The Maniola protein D2-like target and a three-helix minibinder: side-chain substitutions at the interface

The target is protein D2-like from the butterfly genus Maniola, and the sequence modelled here may be one domain of it. The binder is a minibinder of 66 residues. Both the structures and the effects on binding described below are computed estimates; none has been tested by experiment.

Target sequence: MNSFFLTPYVLKNAPANKLSVRFSSEEVDLGNKIPAYSASIPPYIHYPAEPGELYTLMMVDVDMPCAGAPIDAQFVHALIVNIQGNNLANADYLTCYYPLAPYPGSGFHRYVIVLYKQTKKIDVTTPEMQNRHKNLTNFSMNDFASRYGLGDAVAANFFMSQTIECDNEQYTYKQCML

Starting design: NLLAYQVFLFKKMTKEELEKFSKDIEEFIEDFKKGKDPIFLFDKNSDETLEFVKEMHEEVKELLRQ

The starting design lays three helices and a long loop against the target. Helix 1 carries much of the contact: the binder's Y5 sits against the target's A101, P102 and Y171 and hydrogen-bonds to T163 and to the backbone of P102, while L9 and F10 cover the target's Y37 together with its neighbours A36 and S40. Helix 2 runs past the target's S24, S25, I41 and Y44, using F21, D24, F28 and D31. The loop that follows places I39 on the target's Y44, F42 on its P42, and K44 near A89 and N90. Helix 3 adds only V53 and M56, at the target's I41 and S40. Each variant below is made from the best design so far, which at the outset is this one.

The first variant carries F8Y. F8, on helix 1, rests on the target's P104 and T163. What the substitution is predicted to do to binding, relative to the best design so far, is essentially nothing, and the starting design is kept. Y8 holds both of the old contacts and adds a hydrogen bond to the target's E165. The added polar contact probably counts for little at this position.

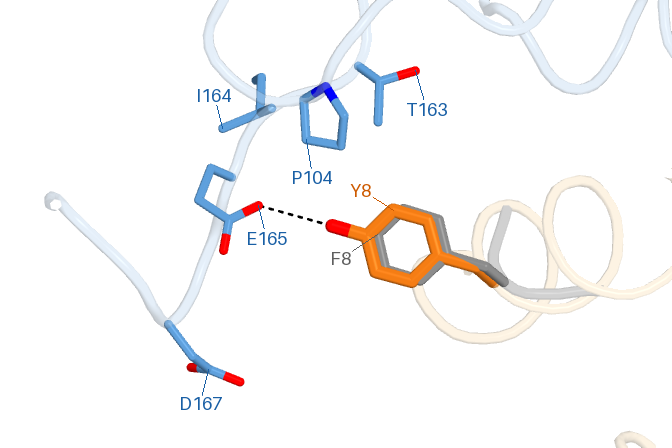
Close-up of F8Y, with the old side chain in gray, the new one in orange and the target's P104, T163, I164, E165 and D167 in blue. These views use one predicted model apiece and draw its polar contacts as dashes; the text counts only contacts that most of the models share.

The next variant is L9I, one position along the same helix. L9 packs against the target's A36, Y37 and T163. The substitution is expected to weaken binding, so it is not carried forward. I9 still meets A36 and Y37 but no longer reaches T163, and the neighbouring F8 loses T163 as well. Isoleucine is as greasy as leucine but differently branched, so the likely problem is shape rather than polarity.

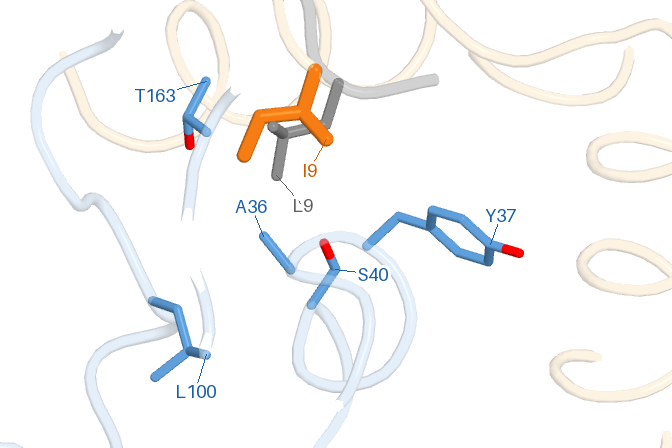
Close-up of L9I, with the target's A36, Y37, S40, L100 and T163.

Two substitutions arrive together in the third variant, F10W and F42G. F10 covers the target's Y37 and S40 from helix 1, and F42 sits on the target's P42 from the loop. Evaluated computationally for its effect on binding, the pair is called strongly unfavorable, and the starting design stands. W10 retains only slight contact with Y37 and S40, and G42, with no side chain, only grazes the target's Y93. Y5 also loses its hydrogen bond to T163. A plausible reading is that aromatic cover is lost at both places, though the pair cannot show which substitution costs more.

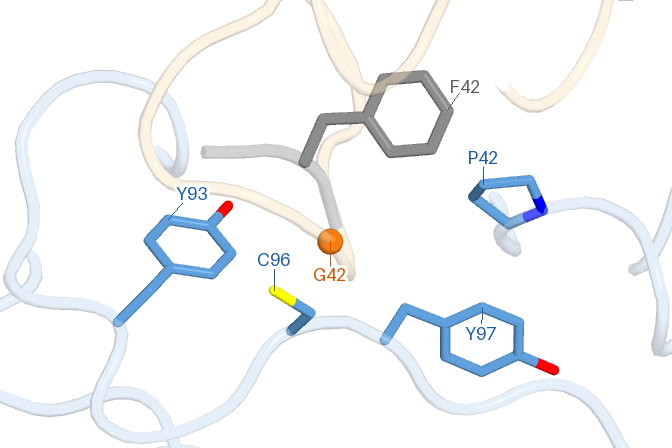
Close-up of F42G, with the target's P42, Y93, C96 and Y97.

The fourth variant combines M13I with D37N. M13, in the turn after helix 1, touches the target's Y37; D37, in the loop after helix 2, has no steady contact with the target. For this pair against the target, the prediction is favorable, and it becomes the best design so far. I13 keeps the contact with Y37. N37 now hydrogen-bonds to the backbone of the target's P42 and P43 and packs on Y44. Exchanging a charged side chain for a neutral polar one may suit this stretch, but the two substitutions were not separated, so the gain belongs to the pair.

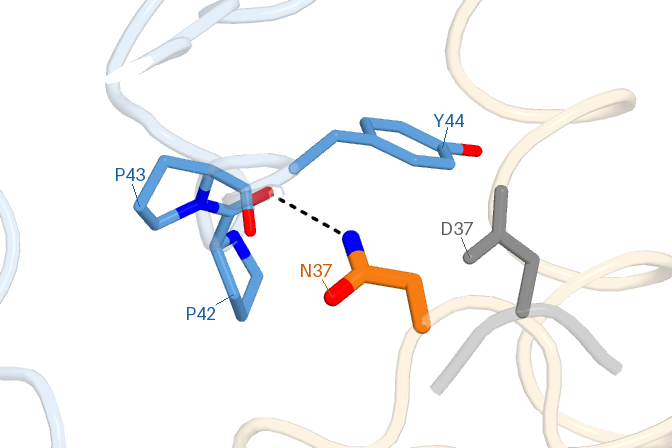
Close-up of D37N, with the earlier binder laid onto the new pose and the target's P42, P43 and Y44.

Y5I is made on that new background. There Y5 packs on the target's A101, P104 and T163, and hydrogen-bonds to T163 and to the backbone of P102. Against the best design so far, the variant is predicted to be far weaker, and it is set aside. I5 keeps only A101. Isoleucine cannot make the side-chain hydrogen bonds that tyrosine makes, and their loss along with most of the packing is the likely cause.

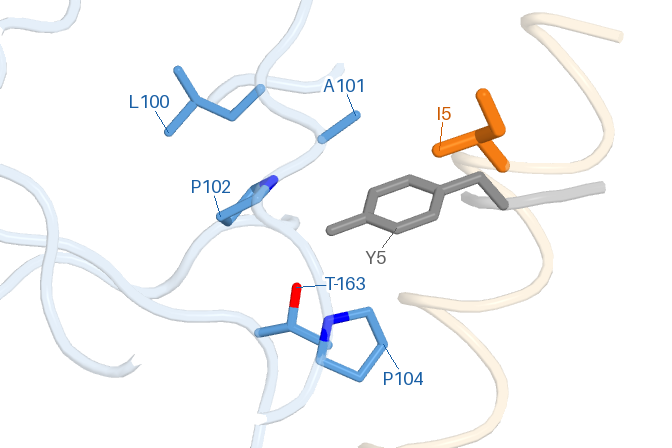
Close-up of Y5I, with the target's L100, A101, P102, P104 and T163.

F42A returns to the loop, where F42 now packs on the target's Y98 and P99. What this variant does to binding, relative to the best design so far, is predicted to be a reduction, and F42 is retained. The binder's A42 shifts to the target's P42, and its backbone hydrogen-bonds to Y93. N37 loses its hydrogen bond to the backbone of P43 and its packing on Y44. The small methyl group probably fills too little of the space that the ring occupied.

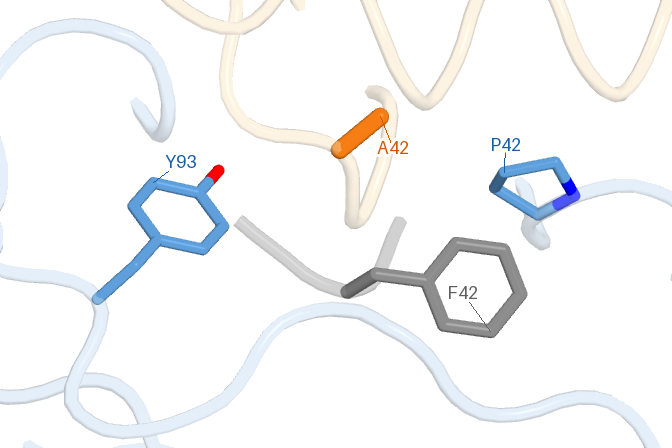
Close-up of F42A, with the earlier binder laid onto the new pose and the target's P42 and Y93.

I39N changes another loop residue. I39 packs into a group of mostly greasy target residues: P42, P43, I45 and L88. The substitution is expected to weaken binding greatly, and the best design so far is unchanged. N39 packs on Y44 instead, while its backbone pairs with that of I45. The likely reason is that a polar amide replaces a hydrophobic side chain in a hydrophobic setting.

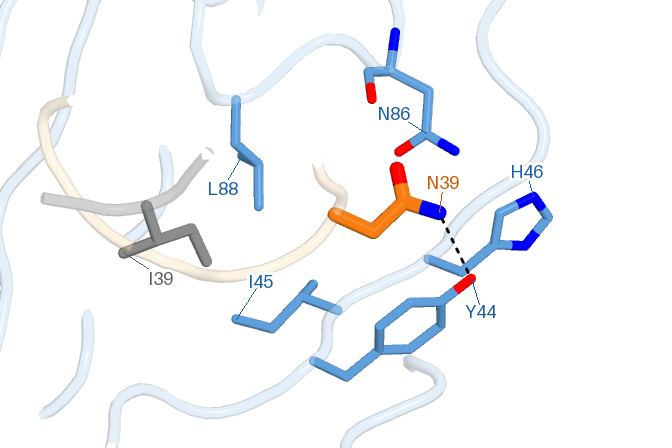
Close-up of I39N, with the earlier binder laid onto the new pose and the target's Y44, I45, H46, N86 and L88.

F8L revisits position 8, where F8 now packs on the target's T163 alone. Evaluated by modelling for its effect on binding, the variant is called neutral, and F8 remains. L8 has no steady contact with the target, although M56 gains packing on I41. Since F8Y, which added a contact, is also predicted to be neutral, this position probably contributes little to binding.

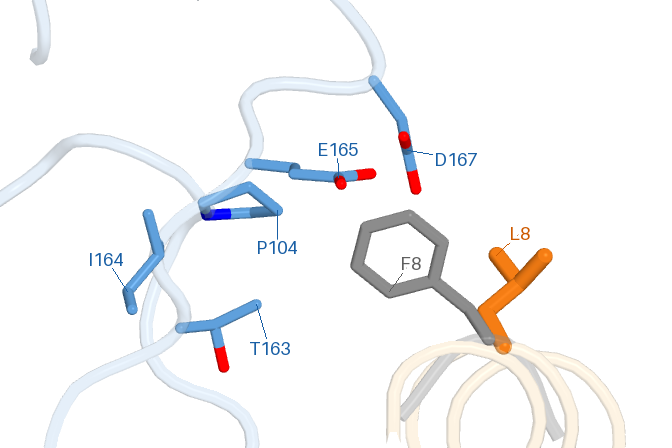
Close-up of F8L, with the target's P104, T163, I164, E165 and D167.

The next variant pairs F21Y on helix 2 with M56N on helix 3. F21 packs on the target's S24, Y37 and S38, and M56 on its S40. For the pair against the target, the prediction is strongly unfavorable, and neither substitution is kept. Y21 preserves all three contacts and adds a hydrogen bond to the backbone of Y37, whereas N56 hardly meets S40. The contacts at position 21 offer no reason for the result; the shorter, polar side chain at 56 may contribute, but the pair leaves this open.

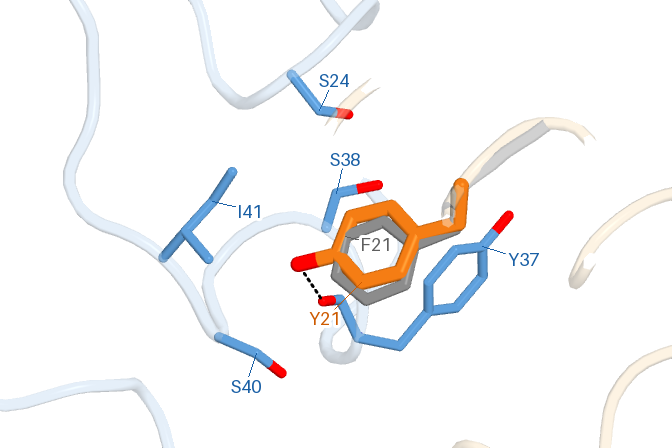
Close-up of F21Y, with the target's S24, Y37, S38, S40 and I41.

L9M and F28V come together. L9 packs on the target's A36, Y37 and T163, and F28 on its I41, P42 and Y44. Compared with the best design so far, this variant is predicted to be weaker, and the design is left as it was. M9 loses T163, as I9 did, and V28 keeps only Y44. E27 gains a salt bridge with the target's R22, which evidently does not make up the difference in the prediction. Reduced hydrophobic cover is the probable cause, with the two contributions unresolved.

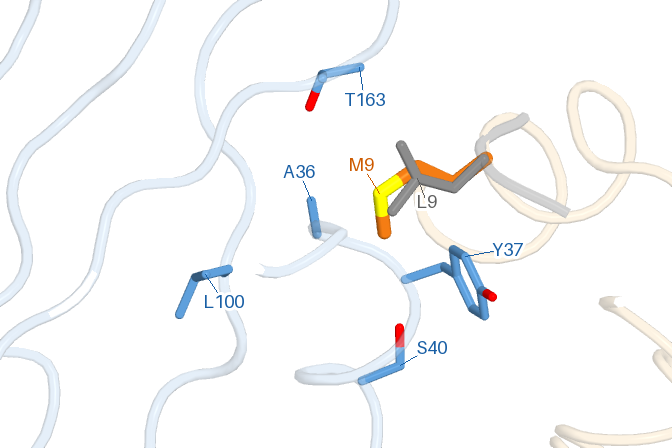
Close-up of L9M, with the target's A36, Y37, S40, L100 and T163.

Y5Q and F28Y form the next pair. Y5 has the packing and hydrogen bonds described for Y5I, and F28 again covers the target's I41, P42 and Y44. What the pair does to binding, relative to the best design so far, is predicted to be essentially nothing, and the existing residues stay. Q5 retains only A101, while Y28 keeps all three of its contacts. Elsewhere, L2 gains Y98 and Q6 gains S40 and P99. These gains may offset the losses at position 5, but the contacts do not settle why this variant fares so differently from Y5I.

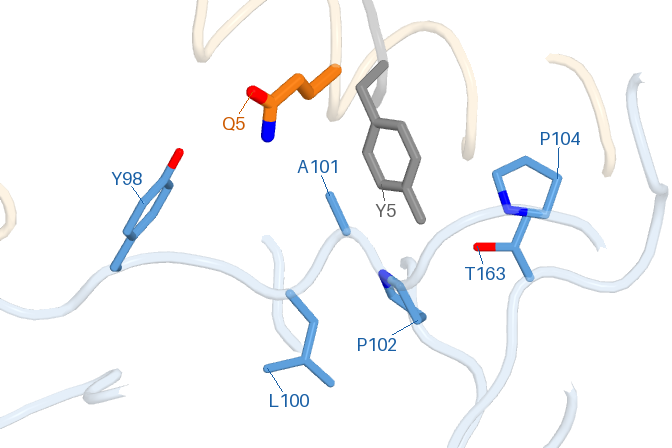
Close-up of Y5Q, with the target's Y98, L100, A101, P102, P104 and T163.

A further variant places Y5K beside I13F. Y5 is in the same setting as before, and I13 packs on the target's Y37. The pair is expected to weaken binding greatly and is not adopted. K5 gives up all the former contacts for a hydrogen bond to Y98; F13 still packs on Y37, but L9 loses that residue. Placing a positive charge where an aromatic ring had packed is a likely part of the cost, though I13F may share in it.

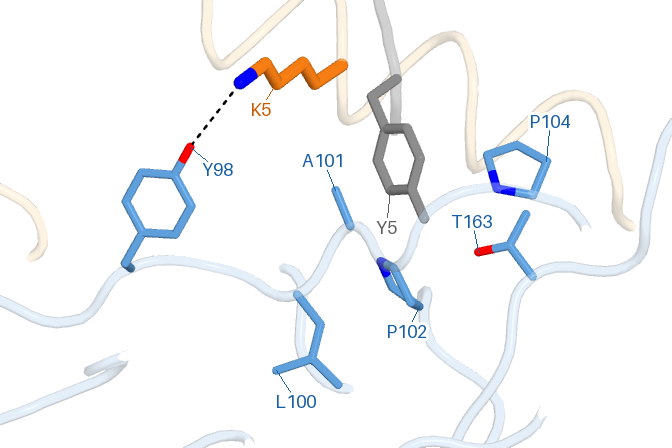
Close-up of Y5K, with the target's Y98, L100, A101, P102, P104 and T163.

F42E tests an acidic side chain at position 42, where F42 packs on the target's Y98 and P99. Evaluated computationally against the target, it is called unfavorable, and F42 is kept once more. E42 makes only slight contact with Y93 and C96. A charged side chain is a poor substitute for an aromatic ring in packing, which probably accounts for the result.

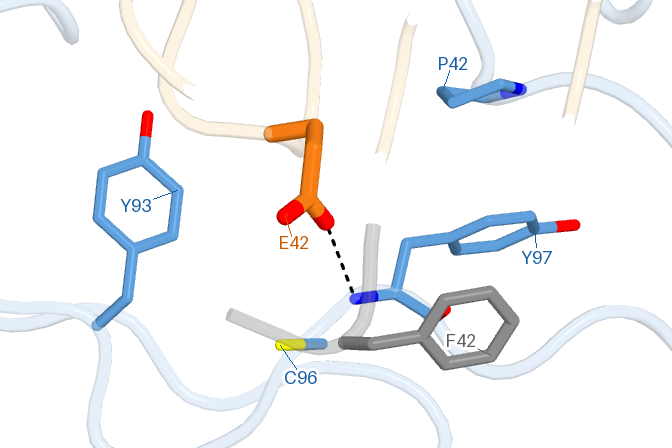
Close-up of F42E, with the earlier binder laid onto the new pose and the target's P42, Y93, C96 and Y97.

I13Y and F42Y are introduced together. I13 rests on the target's Y37, and F42 on Y98 and P99. For this pair against the target, the prediction is strongly unfavorable, so the best design so far still stands. Y13 gains contacts, reaching P35 and I164 as well as Y37, but Y42 only grazes C96. The lost packing at position 42 is a plausible cause, although the larger residue at 13 cannot be excluded.

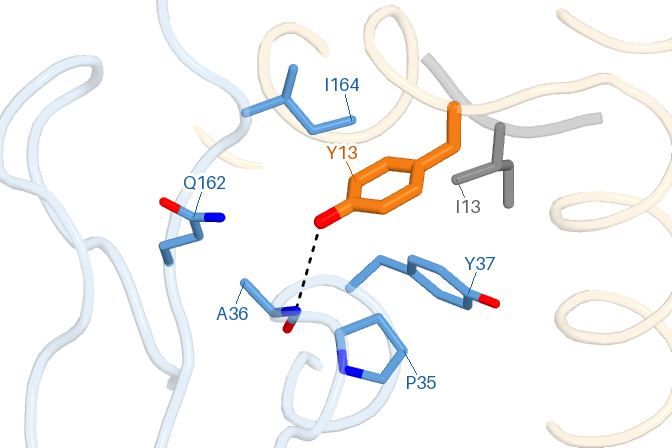
Close-up of I13Y, with the target's P35, A36, Y37, Q162 and I164.

L9E and F10M alter adjacent residues of helix 1. L9 packs on the target's A36, Y37 and T163, and F10 on its Y37 and S40. Compared with the best design so far, the variant is predicted to be far weaker, and both original residues remain. E9 keeps T163 and hydrogen-bonds to the backbone of I164, but leaves A36 and Y37; M10 scarcely meets Y37. The likely reason is the loss of hydrophobic cover over Y37, shared between the two substitutions.

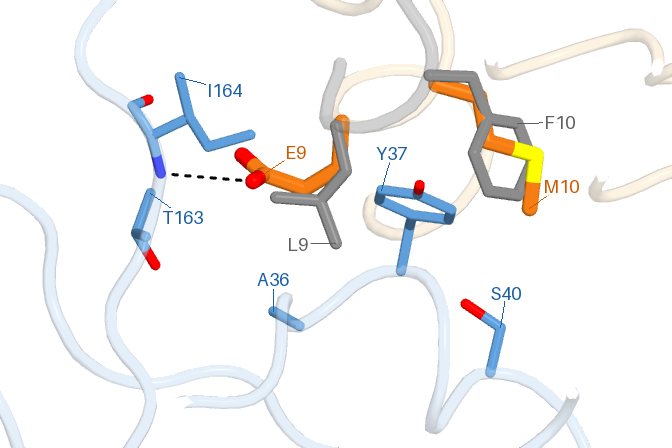
Close-up of L9E and F10M, with the target's A36, Y37, S40, T163 and I164.

The last variant is F40H, in the loop. F40 packs on the target's Y93, and its backbone pairs with that of Y97. What this substitution does to binding, relative to the best design so far, is predicted to be an improvement, and it is carried forward. H40 keeps the backbone pairing but not the packing on Y93. The contacts therefore do not explain the gain.

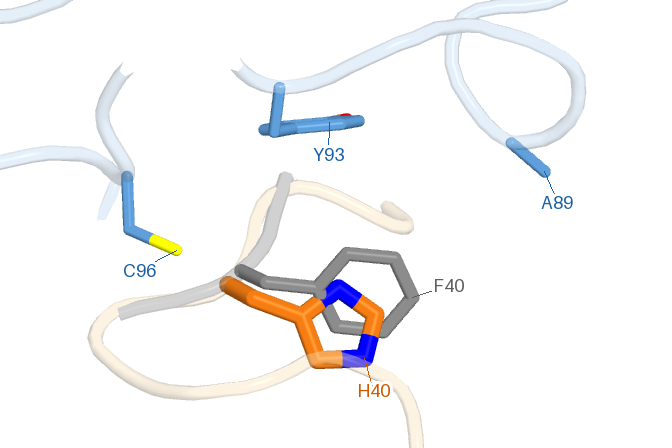
Close-up of F40H, with the target's A89, Y93 and C96.

The overall best design is thus the starting one with M13I, D37N and F40H, and it is predicted to bind better than the start.

Final design: NLLAYQVFLFKKITKEELEKFSKDIEEFIEDFKKGKNPIHLFDKNSDETLEFVKEMHEEVKELLRQ

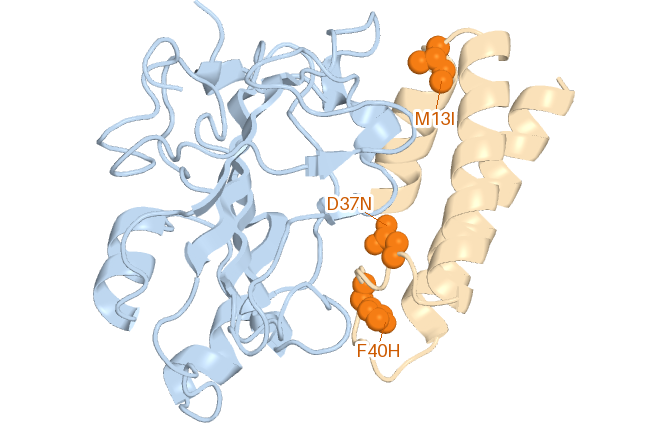
The whole final complex, with the target in pale blue, the binder in pale orange and the side chains that differ from the start as orange spheres.

Taken together, the predictions favor a binder that covers this target's greasy and aromatic surface with well-fitted hydrophobic side chains and keeps polar groups where they find partners. The clearest evidence comes from substitutions made alone. Position 39 wants a hydrophobic residue against the target's P42, P43, I45 and L88, and asparagine there is costly. Position 42 wants phenylalanine: alanine and glutamate each weaken predicted binding, and glycine and tyrosine appear only in pairs that do worse. Position 9 favors leucine over isoleucine, and the pairs containing methionine or glutamate also lose. Position 5 favors tyrosine, which combines packing with hydrogen bonds; isoleucine is much worse, lysine falls in a poor pair, and glutamine is tolerated at least alongside F28Y.

Other lessons are less certain. Phenylalanine at positions 10 and 21 and methionine at 56 are best left alone, but their replacements were tried only in pairs. At 28, tyrosine appears tolerable and valine doubtful, again from pairs. Isoleucine at 13 and asparagine at 37 entered together, so their separate worth is unknown, while the bulkier aromatics at 13 occur only in losing pairs. Histidine at 40 is favored on its own, for reasons the contacts do not show. Position 8 tolerates phenylalanine, tyrosine or leucine, which leaves it free to serve other needs. What the predictions advise against is putting polar, charged or undersized side chains at 39 and 42, and counting on one new hydrogen bond or salt bridge to repay lost packing.